Student: The target is an HTH hxlR-type domain-containing protein from Bacillota.

Target sequence: MKRRELSTIPCPIEYTIELLSGKWKMHVIWQVAKQGVIRFNELRRQLNGISNVMLAQTLQELEEAGVINRKQYNEVPPRVEYSLTDLGKGLLPVFHALEIWGKQCGWTYPERFPQSE

Starting minibinder sequence: SELSEEERKDDIDDFIFDILFQYLKKGPGEEPRRAAMEEVREIMGQLGVEVDEEEVEDMMDDIAEELEELQ

Backbone model:
Amino acid sequence: MKRRELSTIPCPIEYTIELLSGKWKMHVIWQVAKQGVIRFNELRRQLNGISNVMLAQTLQELEEAGVINRKQYNEVPPRVEYSLTDLGKGLLPVFHALEIWGKQCGWTYPERFPQSE
Amino acid sequence: SELSEEERKDDIDDFIFDILFQYLKKGPGEEPRRAAMEEVREIMGQLGVEVDEEEVEDMMDDIAEELEELQ
Repeated sequence: MKRRELSTIPCPIEYTIELLSGKWKMHVIWQVAKQGVIRFNELRRQLNGISNVMLAQTLQELEEAGVINRKQYNEVPPRVEYSLTDLGKGLLPVFHALEIWGKQCGWTYPERFPQSE
Repeated sequence: SELSEEERKDDIDDFIFDILFQYLKKGPGEEPRRAAMEEVREIMGQLGVEVDEEEVEDMMDDIAEELEELQ
């Protein structure tokens, strides 16, 4: 069964929830944001536990949504790099807000979020 | 600069994986697999790189299995 097509979702918050849904999408966006420009294998290494197929699928979906840019350099063998689009960079304030909220959870549950690091 | 043999093999394997994924994501069956192998042969031939086709078939089996699981 297919999820609802992103292009058919009229509500901005519902659209964003569907776009970012799944285990890996937000993790992938965040790692690309942190690195600026990153290759596939480095991104996979930073995302412990993701398979090659899952990462490739996630990147394809994010590229199709206009969040991530994929650039191929015609070298031998070809080199591929990923980066955020301008649209994708618009999510950075959202990740900052998530970080702030997460730190507040550390105040509530200090055993789960060591503060010394 | 100078690449180690392992680093060059890793780059080649990544490139082969990308080819295989692009074909196999279109659907299961013999046609995508045959097309993927044909493209791997063509491009690796142009690069002067030998291809272990049994290894490529194993890679395609792994990719196809995982794509089926993602449904």

Tutor: All the structures and binding outcomes we discuss are computed predictions, not measurements.

Student: The first step is E66D, in the binder's third helix. What happens?

Tutor: Glu66 hydrogen-bonds to the target's Ser51 and rests against its Val53. The swap is predicted to be tolerated, with no gain, so Glu66 stays. The shorter Asp66 still touches Val53 but loses the hydrogen bond, which suggests that bond contributes little.

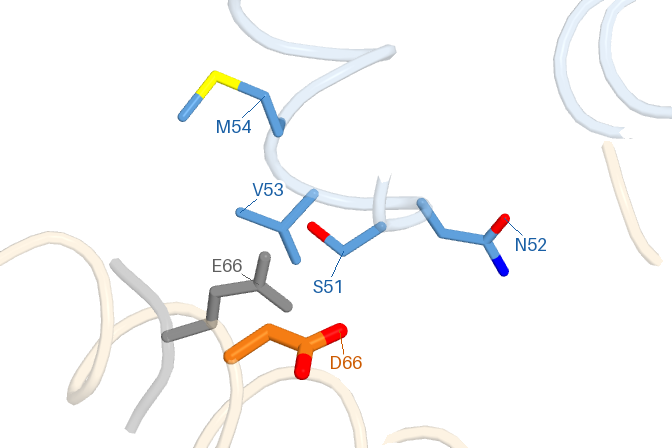
E66D is shown with the old side chain in gray, the new one in orange, and target Ser51, Asn52, Val53 and Met54 in blue. Only one of the repeated predictions is pictured each time, with dashes for its possible hydrogen bonds; the text follows the consensus of the predictions, so the two can differ.

Student: What about removing that glutamate's charge with E66N?

Tutor: It ranks about level with the start. Asn66 likewise keeps only the contact with target Val53, so a negative charge seems unnecessary here.

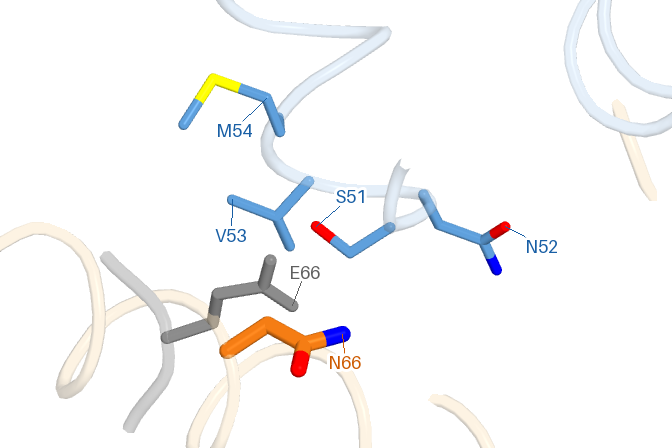
E66N is shown beside target Ser51, Asn52, Val53 and Met54.

Student: Binder Ile63, in the same helix, also leans on target Val53. How does I63V fare?

Tutor: Predicted binding is essentially unchanged. Val63 still reaches Val53, so isoleucine's extra carbon appears dispensable.

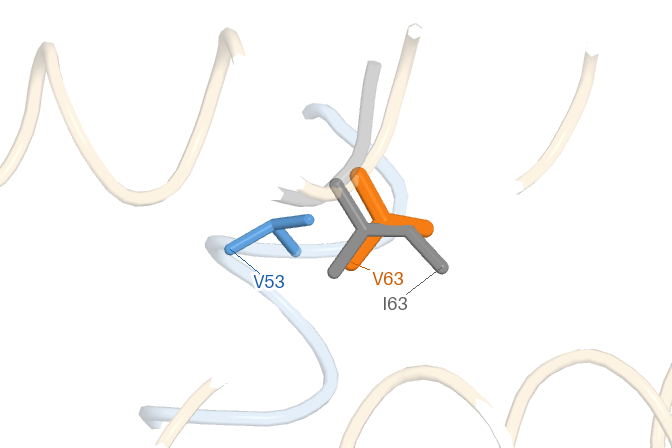
I63V is shown next to target Val53.

Student: In the binder's first helix, Phe21 lies against target Ala56 and Gln57. What does F21Y do?

Tutor: It ranks about the same, and the start remains the best design so far. Tyr21 keeps Ala56 but leaves Gln57, and contacts gained elsewhere bring no net benefit. The ring that both residues share probably does the useful work.

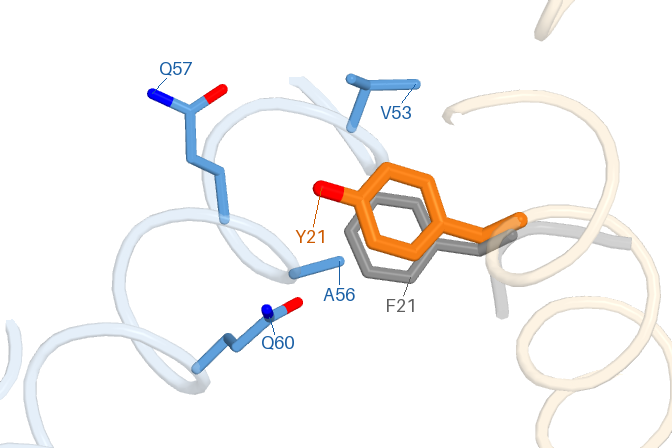
F21Y is shown with target Val53, Ala56, Gln57 and Gln60.

Student: And F21V, putting a branched aliphatic side chain there?

Tutor: That is predicted to be severely damaging. The binder cannot be placed reliably on the target, so there are no new contacts to read. Valine is hydrophobic, but may be too short to cover the target helix as a ring does.

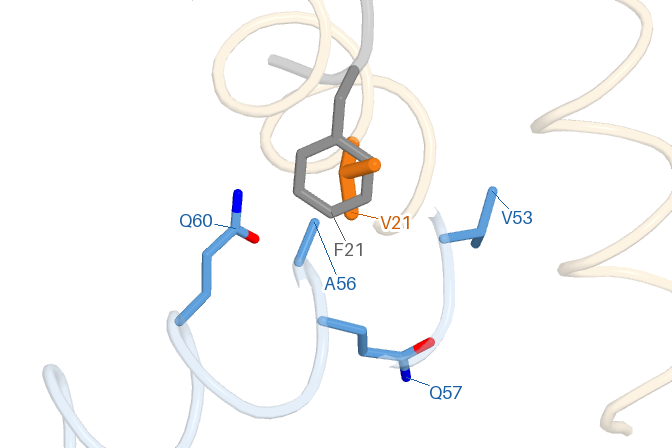
F21V is shown with target Val53, Ala56, Gln57 and Gln60.

Student: One turn away, binder Phe17 sits against target Asn52, Val53 and Ala56. What about F17H?

Tutor: It ranks far lower, again without a trustworthy model of the complex. Histidine's ring is smaller and more polar, which likely makes it a poor partner for the nonpolar valine and alanine.

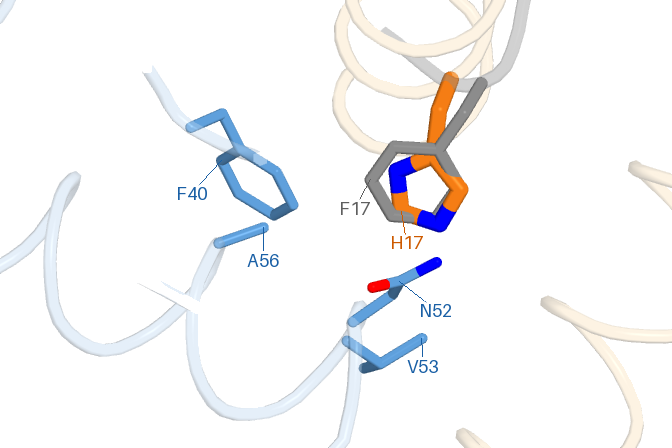
F17H is shown among target Phe40, Asn52, Val53 and Ala56.

Student: Asp11, earlier in that binder helix, forms a salt bridge with target Arg39. How does D11Y compare?

Tutor: It is predicted to strengthen binding greatly and becomes the best design so far. Tyr11 lies against target Arg39, Pro77 and Arg79. Meanwhile, binder Asp10 picks up a salt bridge to Arg39 and a hydrogen bond to target Asn41, and binder Leu3 meets Pro77. The ring plausibly offers a broad surface to the proline and arginines while its neighbor takes over the charge pairing.

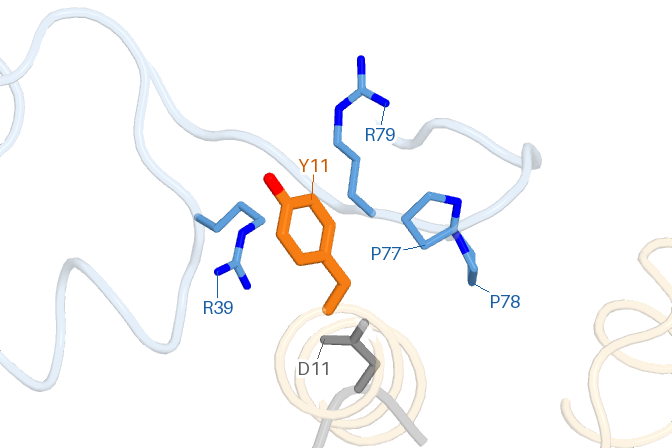
D11Y is shown with target Arg39, Pro77, Pro78 and Arg79.

Student: With Tyr11 carried forward, the next step is F21Q, replacing the ring on target Ala56 and Gln57. What is the result?

Tutor: It underperforms badly in silico. Gln21 only grazes Ala56, and farther along, binder Asp14 loses its bonds to target Arg39 and the Asn41 backbone. A flexible polar side chain may fail to hold the helix in place.

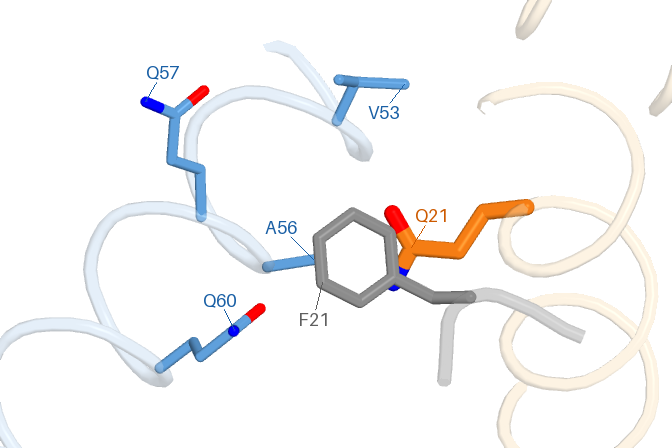
F21Q is shown facing target Val53, Ala56, Gln57 and Gln60.

Student: Leu3, in a binder loop, touches target Pro77. Does L3F change anything?

Tutor: The ranking hardly moves, and Leu3 stays. Phe3 touches the same proline, so the larger side chain apparently finds nothing more to hold.

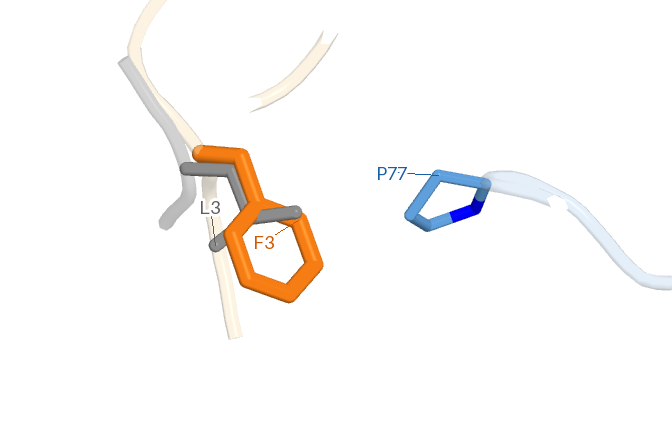
L3F is shown beside target Pro77.

Student: Binder Asp10 pairs with target Arg39 and Arg45 and hydrogen-bonds to Asn41. What happens with D10Y?

Tutor: This variant is expected to be a much weaker binder. Tyr10 touches Asn41 and hydrogen-bonds to Arg45, but both salt bridges vanish, along with some contacts of binder Asp14 and Phe15. A neutral ring probably cannot replace an acid between positive charges, even though tyrosine suits the position next door.

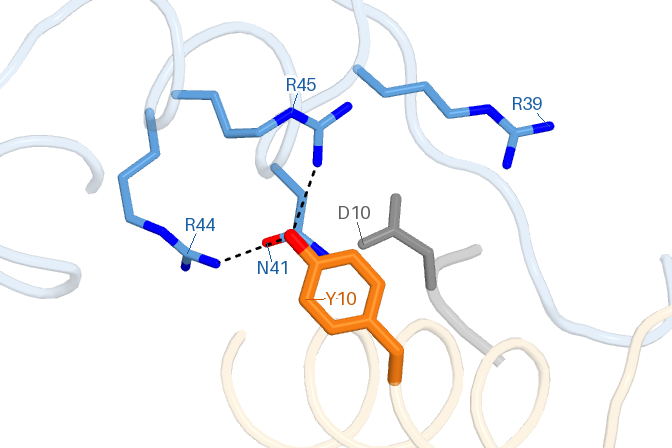
D10Y is shown with target Arg39, Asn41, Arg44 and Arg45.

Student: In the binder's second helix, Leu47 contacts target Asn74, Glu75, Val76 and Pro78. How does L47A do?

Tutor: It ranks lower. Ala47 merely brushes Val76, and binder Asp18 loses a hydrogen bond to target Tyr82. Leucine's reach seems useful for holding this target loop.

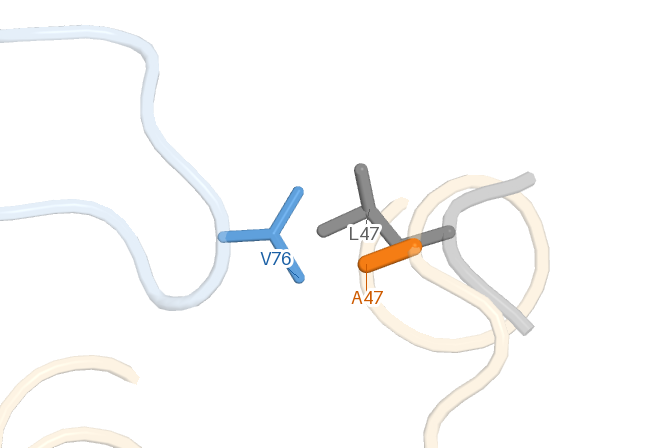
L47A is shown near target Val76, with the old binder laid onto the new pose.

Student: Binder Asp14 forms a salt bridge with target Arg39, touches Phe40 and hydrogen-bonds to Asn41, including its backbone. What about D14E?

Tutor: The swap is predicted to be advantageous, making D11Y/D14E the best design so far. Glu14 keeps the salt bridge and backbone bond, gives up the other bond to Asn41, and now also lies against Arg39. Its extra carbon may let the acid sit more comfortably, though contacts elsewhere are both gained and lost.

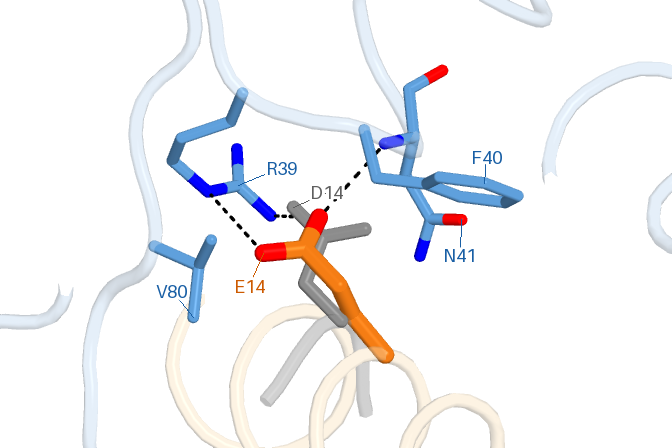
D14E is shown with target Arg39, Phe40, Asn41 and Val80.

Student: On that design, D10G removes the side chain engaging target Arg39, Arg45 and Asn41. How does it rank?

Tutor: It ranks lower. Gly10 makes only glancing contact with Asn41 and has no salt bridges. As with tyrosine here, the missing charge is a likely cause, and glycine may also loosen the helix.

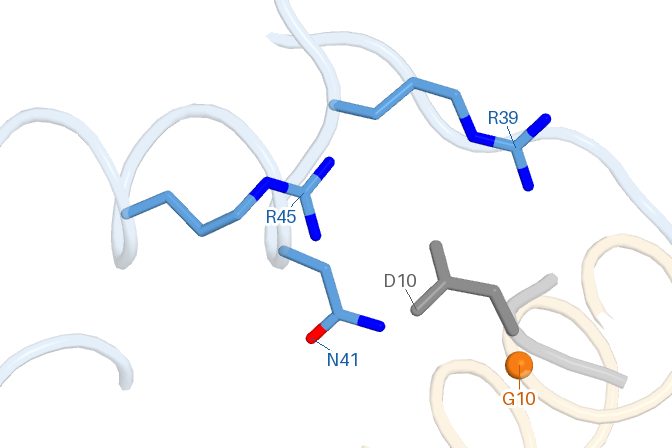
D10G is shown with target Arg39, Asn41 and Arg45.

Student: Gly45, in the binder's second helix, has no consistent contact with the target. What does G45D do?

Tutor: It is predicted to be neutral and is not kept. Asp45 finds no steady partner either, presumably because it lies outside the interface.

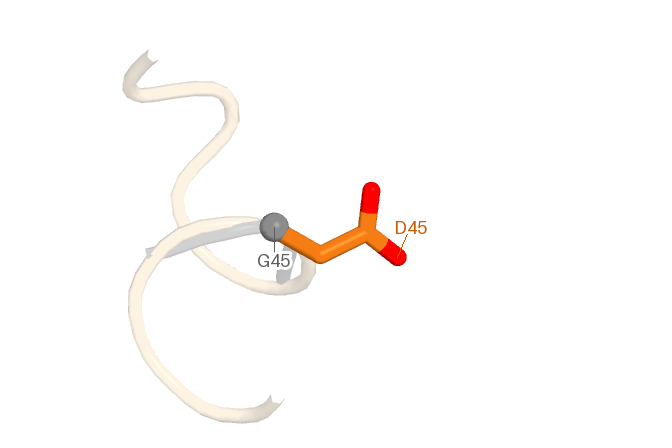
G45D is shown with no target residue close enough to draw.

Student: Binder Tyr11 rests on target Arg39, Pro77 and Arg79. What follows from Y11R?

Tutor: The two rank about equally, so Tyr11 stays. Arg11 covers the same residues, adding a salt bridge to target Glu75 and a hydrogen bond to the Pro77 backbone. Repulsion from nearby Arg79 may offset those additions. A large side chain seems to matter more here than an aromatic one.

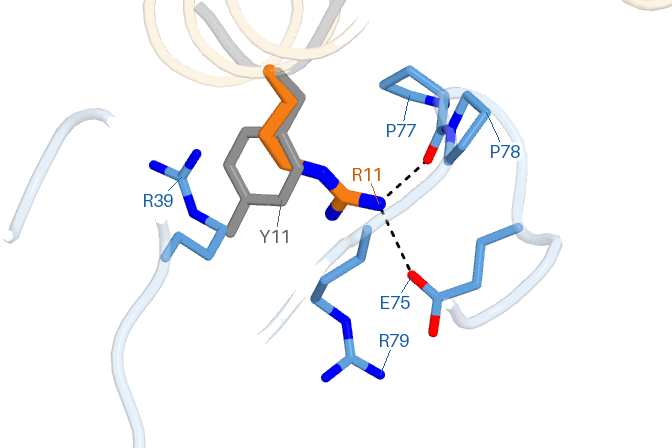
Y11R is shown among target Arg39, Glu75, Pro77, Pro78 and Arg79.

Student: Binder Phe21 now rests on target Ala56. How about F21T?

Tutor: It is predicted to weaken binding sharply. Thr21 scarcely reaches Ala56. Taken with valine, glutamine and tyrosine, this points to a need for a large aromatic ring.

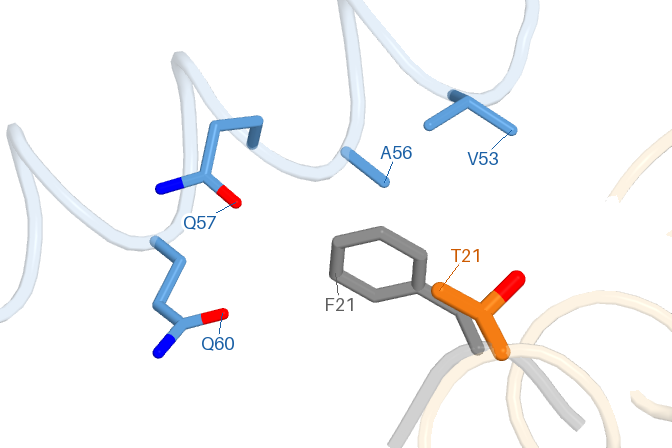
F21T is shown with target Val53, Ala56, Gln57 and Gln60.

Student: In the binder's third helix, Leu67 touches target Val53. What does L67Y bring?

Tutor: It performs about the same in silico, and Leu67 remains. Tyr67 also touches Val53, so there appears to be room for a ring but no reward for it.

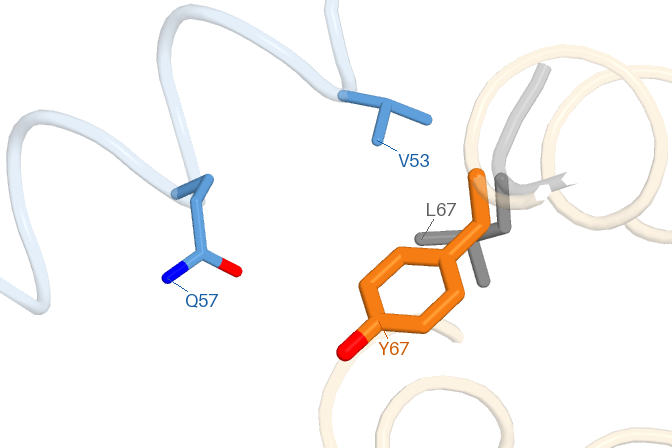
L67Y is shown beside target Val53 and Gln57.

Student: Asp18, in the binder's first helix, forms a salt bridge with target Arg70. What about D18E?

Tutor: It outperforms the best design so far in silico and is carried forward. Glu18 pairs with the same arginine, so the contacts alone do not explain the gain. The longer side chain may allow better geometry.

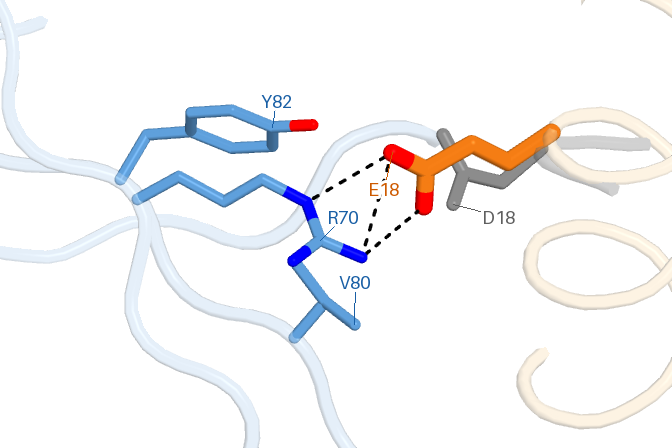
D18E is shown with target Arg70, Val80 and Tyr82.

Student: With Glu18 in place, E14D shortens the binder residue that engages target Arg39 and the Asn41 backbone. How does that go?

Tutor: It ranks far lower, so Glu14 stays. Asp14 keeps the salt bridge and backbone bond and makes further contacts with target Phe40 and Asn41. However, it no longer lies against Arg39, and the backbone of binder Asp10 loses its hydrogen bond to Asn41. Both comparisons at position 14 favor glutamate, perhaps because its length sets a better spacing from the target.

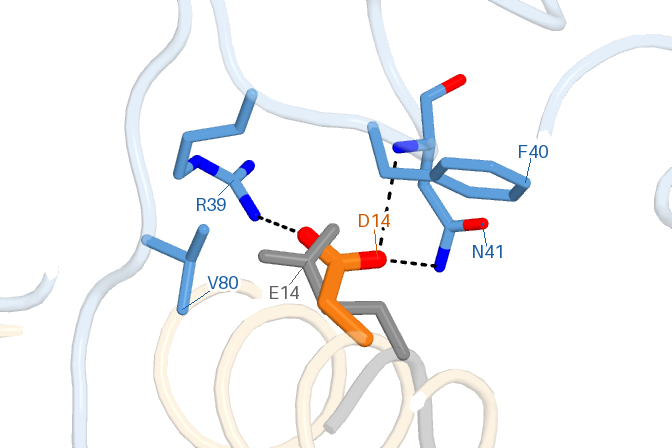
E14D is shown with target Arg39, Phe40, Asn41 and Val80.

Student: Which design is best overall?

Tutor: It is D11Y/D14E/D18E, which ranks far higher than the start and has a confidently predicted interface.

Its sequence is: SELSEEERKDYIDEFIFEILFQYLKKGPGEEPRRAAMEEVREIMGQLGVEVDEEEVEDMMDDIAEELEELQ

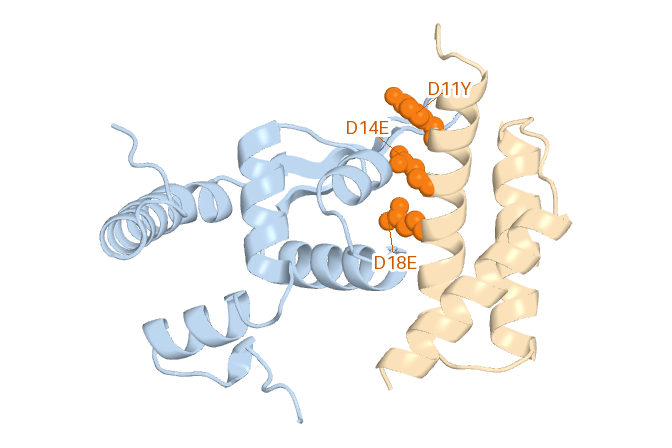
The final complex is shown with the target in pale blue, the binder in pale orange, and the side chains changed by D11Y/D14E/D18E as orange spheres.

Student: So what does this target want from a binder?

Tutor: The predictions favor a first helix that combines acids with large side chains. Binder Asp10 pairs with target Arg39 and Arg45, while glutamate is preferred to aspartate at binder positions 14 and 18, facing target Arg39 and Arg70. Binder position 11 favors tyrosine or arginine against target Arg39, Pro77 and Arg79. Binder Phe17, with phenylalanine or tyrosine at 21, covers the target helix around Val53 and Ala56, and binder Leu47 reaches the target loop around Pro78.

Binder positions 3, 45, 63, 66 and 67 tolerate the swaps tried without gaining from them. The predictions argue against removing the acid at 10, shortening Glu14 or Leu47, putting histidine at 17, or giving up the ring at 21.